A histidine on a short helix marks the binding site, beside a run of strand residues, on this (2Fe-2S)-binding protein from Terriglobia. The binder is a nanobody that meets it mainly through the CDR3 loop. All structures and outcomes here are computed predictions, plausible but untested by measurement.

Target sequence: MPLVKVGSRSELPPGAMAGVTAGGSTLVLCHANGEVHALEGVCPHREGPLAHGALHGNWIVCPWHAWEFDCVTGANDYNPEIRLKKYAVTIQDDDIFVDLS

Starting nanobody: QVQLQESGGGLVQAGSSLRLACAATGSISSIAEEGWYRQAPGKQRGMVAIIYDDGKIKYADSVKGRFTISRDNAKNTVYLQMNSLKPEDTATYYCHAEIIKDGDDYELYMSYWGQGTQVTVSS

Predicted complex (target, then binder):
């Protein structure tokens, strides 16, 4: 299972959201409630780039049609059967690693 | 962290001109693109103009020939000159910037938005 470095904690302060391409994957990273979460970075609705949106508390707001996803669970706010894939995050010192398996 | 502040919006008559400005402060050295987007009530936020760090420029078809984006690197400010304004140009205009940071095997990008400035064009 590949652990891939995707950034550093100093680059992602509390409340921040970032997009990343790594290992052939497009991800969104968010720093919410003292934790960093990694999820698939493309909204399932018309493939909007989630990292161009906003992070309101735990909620990732897609920029194109304002669909919201909980960055902790990946679930859509209206229909929880719609969800983003989450990836396990490991932090070593300042480095953020993601398990892309 | 990047902070963006728009200015220059207002209420004008059709055929008039306005110039929007977006001043950037903070960690601005890694900005890869800057631009303007707009959103009218009930519509999707759409691209208006983008200027890239290599100087390339992109416009939405609806504004080509009427709007001009430019950058003053000394002031870290991006401008949108809007000529021949139409009622259809009425919207909230948002400044956008994107920072790209490269790692060995990853590319990290962060988007920043201004709070928006209203442009209203009366017939």
């Amino acid at each position: 299972m590949p652990l891939v470095k995707v950034g550093s904690r100093s680059e992602l302060p509390p409340g921040a959201m970032a997009g990343v391409t790594a290992g052939g994957s497009t991800l969104v990273l968010c720093h919410a409630n003292g934790e960093v979460h990694a999820l698939e970075g493309v909204c399932p609705h018309r493939e909007g780039p989630l990292a161009h949106g906003a992070l309101h508390g735990n909620w990732i707001v897609c920029p194109w049609h304002a669909w919201e996803f909980d960055c902790v669970t990946g679930a859509n706010d209206y229909n929880p059967e719609i969800r983003l894939k989450k990836y396990a995050v490991t932090i070593q010192d300042d480095d953020i690693f993601v398990d892309l398996s | 962290q990047v902070q963006l502040q728009e200015s220059g919006g207002g209420l004008v008559q059709a055929g008039s001109s306005l110039r929007l400005a977006c001043a950037a402060t903070g960690s601005i050295s890694s900005i890869a693109e800057e631009g303007w987007y707009r959103q009218a009530p009930g519509k999707q936020r759409g691209m208006v103009a983008i200027i890239y760090d290599d100087g390339k420029i992109k416009y939405a078809d609806s504004v080509k020939g009427r709007f001009t984006i430019s950058r003053d690197n000394a002031k870290n400010t991006v401008y949108l000159q809007m000529n021949s304004l139409k009622p259809e140009d009425t919207a909230t205009y948002y400044c956008h910037a994107e920072i790209i940071k490269d790692g060995d095997d990853y590319e990290l990008y962060m988007s920043y938005w201004g709070q928006g400035t209203q442009v209203t064009v009366s017939s």

Residues are numbered sequentially along each chain, not by an antibody scheme, and every mutation is in the binder.

## Step 1: position 111

Threonine goes in place of Ser111, which rests against target His52. With this mutation, predicted binding holds about steady. Threonine keeps the same contact, so its extra methyl group seems to add little, and serine stays.

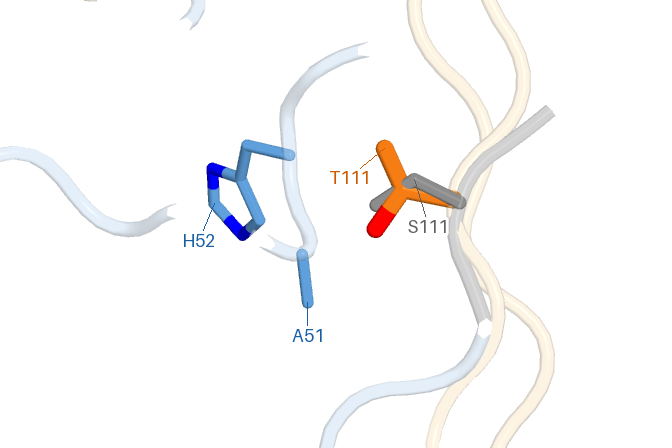
Threonine (orange) in place of Ser111 (gray), with target Ala51 and His52 (blue). The close-ups each come from a single predicted structure, whose polar contacts are dashed; a bond that most other predictions lack is treated as absent in the text.

## Step 2: positions 98, 108 and 111

Alanine goes in place of Glu98, arginine in place of Leu108 and isoleucine in place of Ser111. Glu98 hydrogen-bonds to target His52, Ser111 touches that histidine, and Leu108 lies against target Ala18. Swapping in all three is predicted to leave a weaker binder. No reliable pose emerges, and the set is dropped. The lost hydrogen bond or a charge on a nonpolar patch could each contribute.

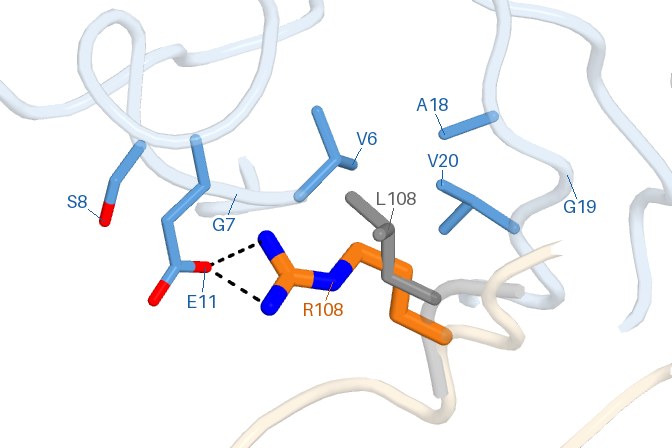
Arginine in place of Leu108, near target Val6, Ala18 and Val20.

## Step 3: position 110

Tyrosine goes in place of Met110, which contacts target Ala18. The binder with tyrosine is a weaker predicted hit than the running best. Its placement is uncertain, and methionine stays. With these neighbours, a rigid ring may fit less easily than a flexible chain.

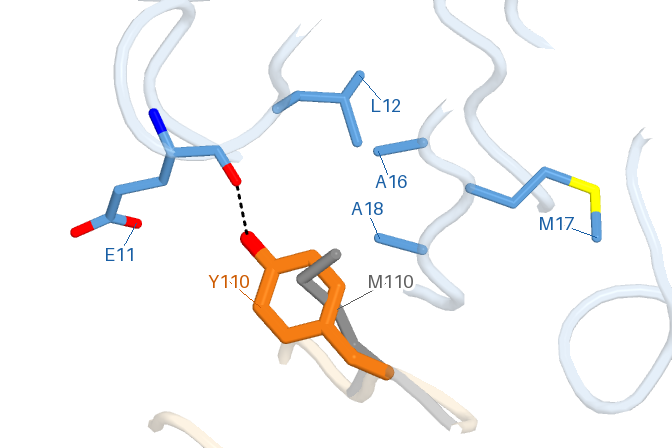
Tyrosine in place of Met110, near target Glu11, Leu12 and Ala18.

## Step 4: position 109

Asparagine goes in place of Tyr109, which pairs backbones with target Gly19 and lies against target Gly19, Val20 and Ala51. When it is tried, modelled binding drops. The complex is poorly defined, and tyrosine stays. Its ring may help seat the loop in this version of the binder.

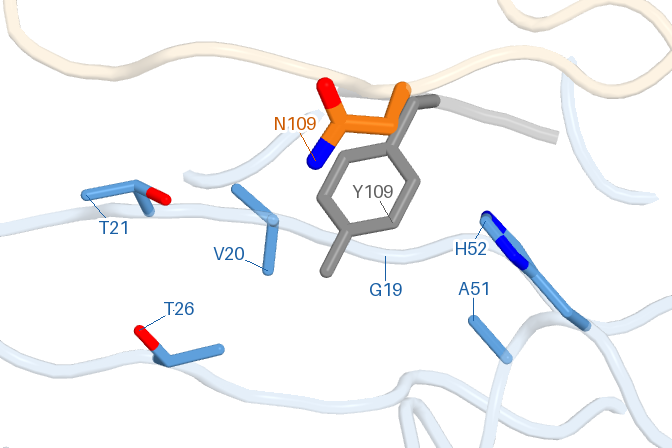
Asparagine in place of Tyr109, near target Gly19, Val20 and Ala51.

## Step 5: positions 99 and 107

Lysine goes in place of Ile99, which has no lasting target contact, and arginine in place of Glu107, which pairs backbones with target Thr21. The computed verdict is improved binding, and both mutations are carried forward. Arg107 keeps the pairing, while Lys99 finds no regular partner. Binder Leu108 gains target Val20, and binder Tyr106 loses target Ala22. The added positive charge may suit a site containing target Glu11, but neither mutation can be credited alone.

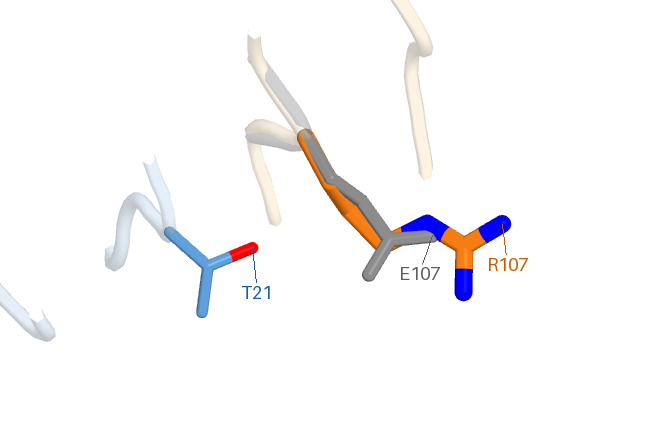
Arginine in place of Glu107, beside target Thr21.

## Step 6: position 110

Tyrosine again goes in place of Met110, which still contacts target Ala18. After this mutation, the binder shows a large predicted loss in affinity relative to the running best. No dependable pose results, suggesting that this loop still accommodates the ring poorly, and methionine stays.

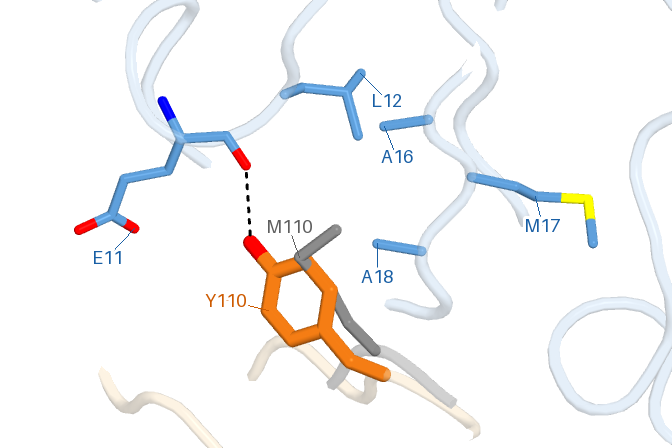
Tyrosine in place of Met110, near target Glu11, Met17 and Ala18.

## Step 7: position 108

Valine goes in place of Leu108, which spans target Ala18 and Val20. With valine, predicted binding weakens sharply. The binder cannot be placed reliably, and leucine stays. A shorter side chain may cover too little of the patch in this setting.

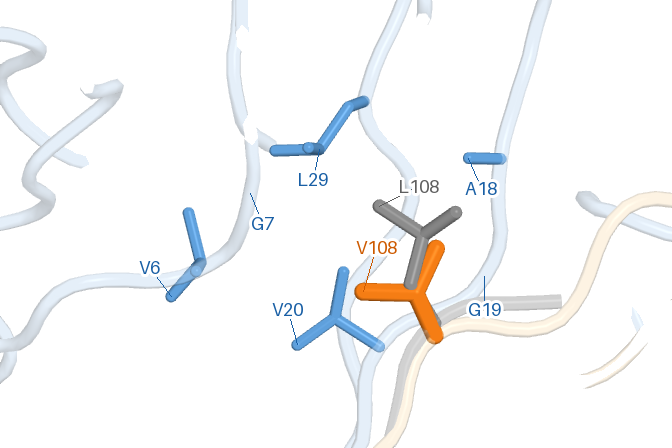
Valine in place of Leu108, near target Ala18, Val20 and Leu29.

## Step 8: positions 107, 108 and 110

Valine goes in place of Arg107, valine in place of Leu108 and tyrosine in place of Met110. On the target, the old residues meet the Thr21 backbone, Ala18 and Val20, and Ala18, respectively. Swapping in the three is predicted to give a stronger binder, which becomes the running best.

Val107 keeps the backbone pairing, and Val108 touches target Val20. Tyr110 hydrogen-bonds to the backbone of target Ser8 and lies against target Glu11 and Ala18. Binder Gln1 and Gln44 gain hydrogen bonds to target Glu11 and Trp64, respectively. Binder Lys101 loses its salt bridge to target Glu11, and binder Tyr106 leaves target Gly7.

Val108 and Tyr110 each fare badly alone, so their effects depend on context. Perhaps the smaller valine makes room for the ring, or the two β-branched valines favor an extended strand.

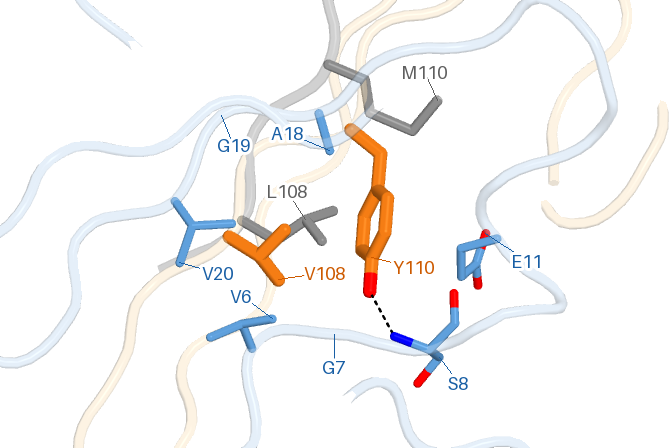
Tyrosine in place of Met110 and valine in place of Leu108, near target Ser8, Glu11, Ala18 and Val20.

## Step 9: position 109

Glutamate goes in place of Tyr109, which pairs backbones with target Gly19. When it is tried, modelled binding drops steeply. No trustworthy pose remains, and tyrosine stays. Glutamate could make the same backbone bond, so that contact does not explain the loss.

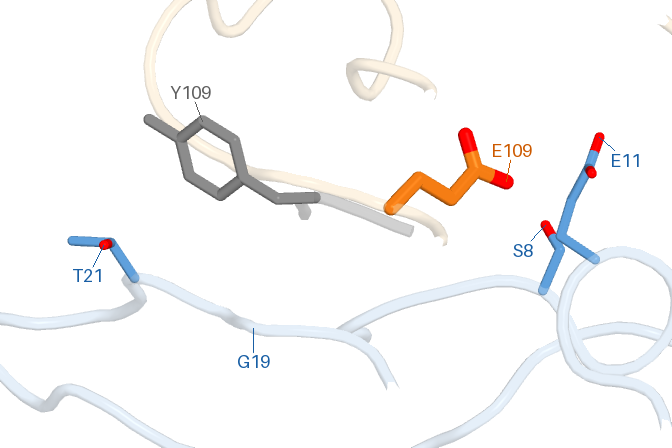
Glutamate in place of Tyr109, overlaid on the earlier design's pose near target Gly19 and Thr21.

## Step 10: positions 27, 107 and 109

Phenylalanine goes in place of Ser27 in CDR1, glycine in place of Val107 and histidine in place of Tyr109. Ser27 grazes target Glu11, while the other two pair backbones with target Thr21 and Gly19. The computed verdict is much worse binding. The pose is unresolved, and the set is dropped. Glycine may loosen the paired strand, though its effect is not isolated.

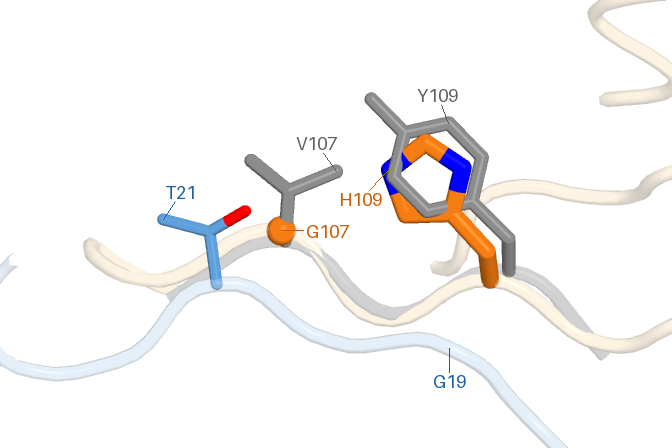
Histidine in place of Tyr109 and glycine in place of Val107, beside target Gly19 and Thr21.

## Step 11: positions 105, 106 and 112

Isoleucine goes in place of Asp105, tryptophan in place of Tyr106 and isoleucine in place of Tyr112. Asp105 brushes target Thr21 to Gly23, and Tyr106 rests on target Lys5, Val6 and Ala22. Tyr112 hydrogen-bonds to target Glu11 and touches target Pro13. After these mutations, predicted affinity falls far below that of the running best. No clear pose forms, and none is kept. Losing the Tyr112 hydrogen bonds is one possible cause.

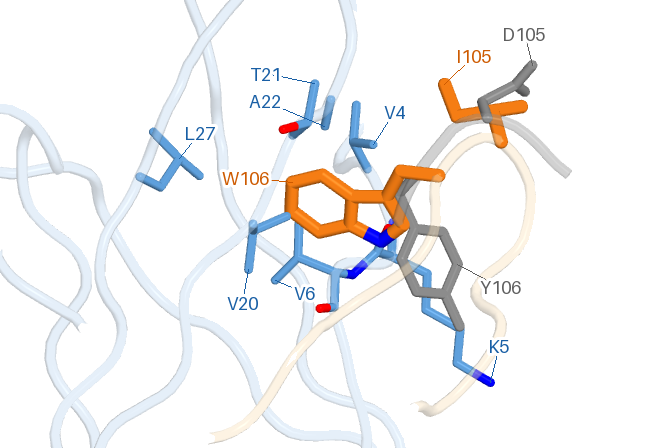
Tryptophan in place of Tyr106 and isoleucine in place of Asp105, overlaid on the earlier design's pose near target Lys5, Val6 and Ala22.

## Step 12: position 106

Lysine goes in place of Tyr106, which rests on target Lys5, Val6 and Ala22. With lysine, predicted binding weakens greatly, so tyrosine stays. Lys106 hydrogen-bonds to the backbone of target Lys5 and keeps the other contacts except Val6. Lost nonpolar packing and neighbouring positive charges probably outweigh the new bond.

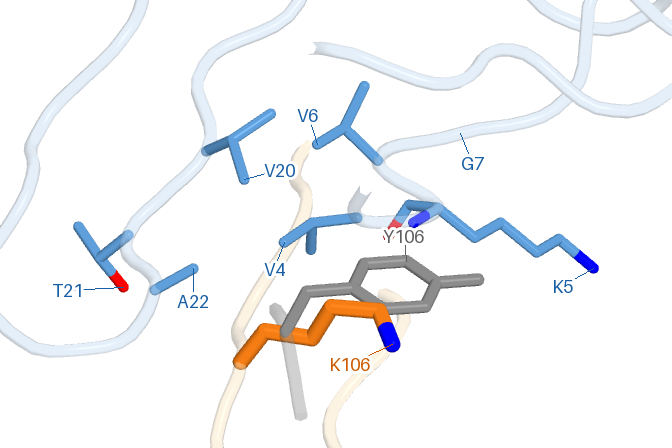
Lysine in place of Tyr106, near target Lys5, Val6 and Ala22.

## Step 13: position 111

Asparagine goes in place of Ser111, which now pairs backbones with target Met17. Swapping it in is expected to make a stronger binder, and it is carried forward. Asn111 keeps the pairing and adds hydrogen bonds to target His52 and the backbone of target Ala51. Its amide likely reaches partners that a short hydroxyl side chain cannot.

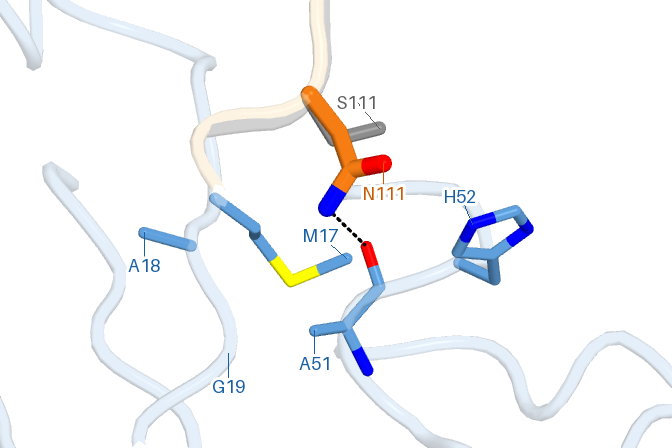
Asparagine in place of Ser111, near target Met17, Ala51 and His52.

## Step 14: positions 105 and 110

Asparagine goes in place of Asp105, which skims target Thr21 to Gly23, and lysine in place of Tyr110, which bonds to target Ser8 and covers target Glu11 and Ala18. The binder with both is a far weaker predicted hit than the running best. It has no settled pose and is set aside. Losing the tyrosine's contacts is the likelier cause, though this is not tested separately.

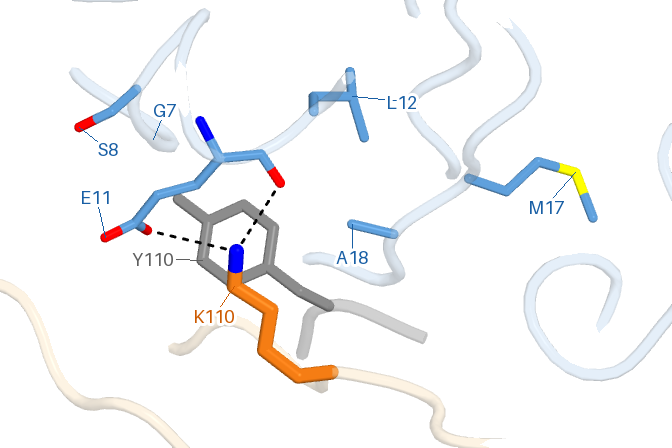
Lysine in place of Tyr110, near target Ser8, Glu11 and Ala18.

## Step 15: position 101

Isoleucine goes in place of Lys101, which no longer has a persistent target contact. When it is tried, modelled binding rises, making this the running best. Ile101 also lacks a steady partner, but binder Gln44 gains a hydrogen bond to the backbone of target Pro63 and contact with target Ala66. Binder Tyr109 settles against target Gly19. The benefit appears indirect, perhaps through loop shape.

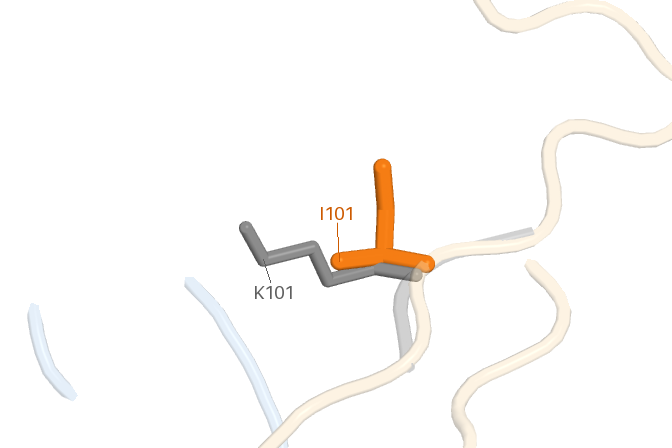
Isoleucine in place of Lys101, with no target residue near enough to draw.

## Step 16: position 109

Glutamate again goes in place of Tyr109, which now both pairs with and rests on target Gly19. The computed verdict is roughly steady binding, and tyrosine stays. Glu109 keeps only the backbone bond, while binder Tyr37 and His96 lose packing with target His52, and binder Gln44 with target Trp64. The interface may now be secure enough to tolerate the change that is so costly in step 9.

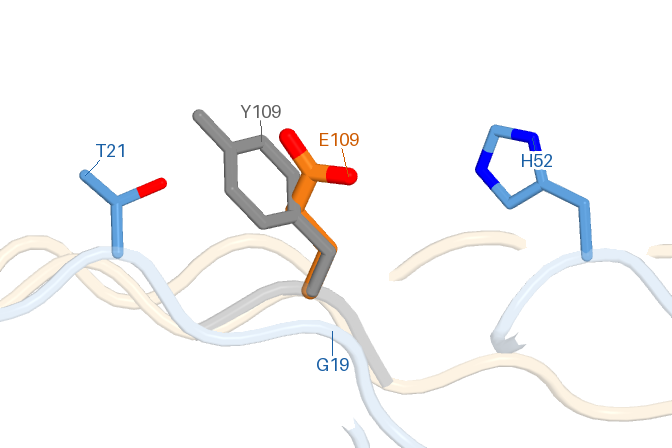
Glutamate in place of Tyr109, near target Gly19, Thr21 and His52.

## Step 17: position 108

Glutamine goes in place of Val108, which contacts target Val20. After this mutation, the binder shows a large predicted loss in affinity. Its position becomes uncertain, and valine stays. A polar amide probably suits this nonpolar patch poorly.

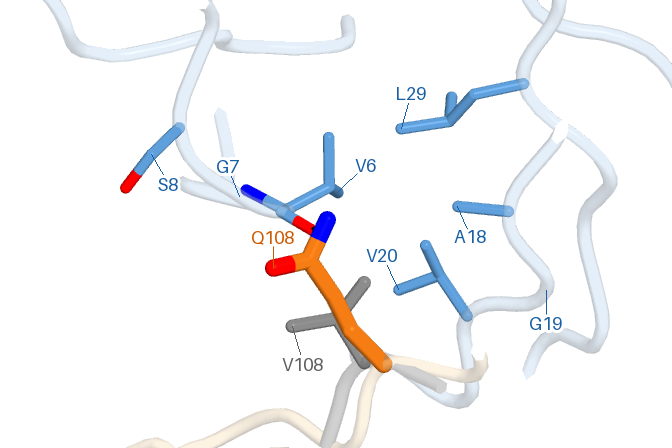
Glutamine in place of Val108, near target Val6, Val20 and Leu29.

## The final design

The overall best comes from step 15 and carries Lys99, Ile101, Val107, Val108, Tyr110 and Asn111. It is predicted to bind far better than the starting nanobody, with a confidently modelled interface.

Final sequence: QVQLQESGGGLVQAGSSLRLACAATGSISSIAEEGWYRQAPGKQRGMVAIIYDDGKIKYADSVKGRFTISRDNAKNTVYLQMNSLKPEDTATYYCHAEKIIDGDDYVVYYNYWGQGTQVTVSS

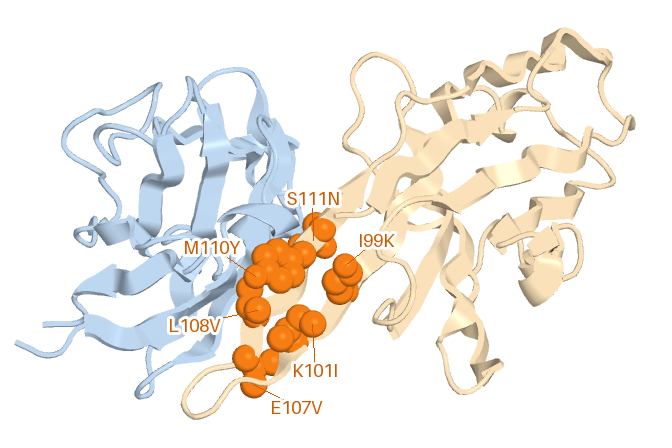
The final complex, with the target pale blue, the binder pale orange and side chains that differ from the start as orange spheres.

The predictions favor a CDR3 that lies along the target as a strand, with binder positions 107, 109 and 111 pairing backbones with target Thr21, Gly19 and Met17. Along it, they favor tyrosine at 106 against target Lys5 and Val6, a nonpolar residue at 108 against target Val20, and asparagine at 111 to reach the backbone of target Ala51. Tyrosine at 110, bonded to target Ser8, is favored only alongside valines at 107 and 108.

Around this strand, binder Gln1, Tyr112 and a salt-bridging Lys99 engage target Glu11. Binder Tyr37, His96 and Trp113 surround target His52, and binder Gln44 meets target Cys62 to Ala66. Isoleucine is preferred to lysine at 101, despite making no steady contact.

The predictions argue against lysine at 106 and a polar side chain at 108, and less directly against glycine at 107, lysine at 110 and removal of Tyr112. Tyrosine remains the safest choice at 109. Positions 107, 108 and 110 are best varied together, since single mutations there can be poor guides to their combined effect.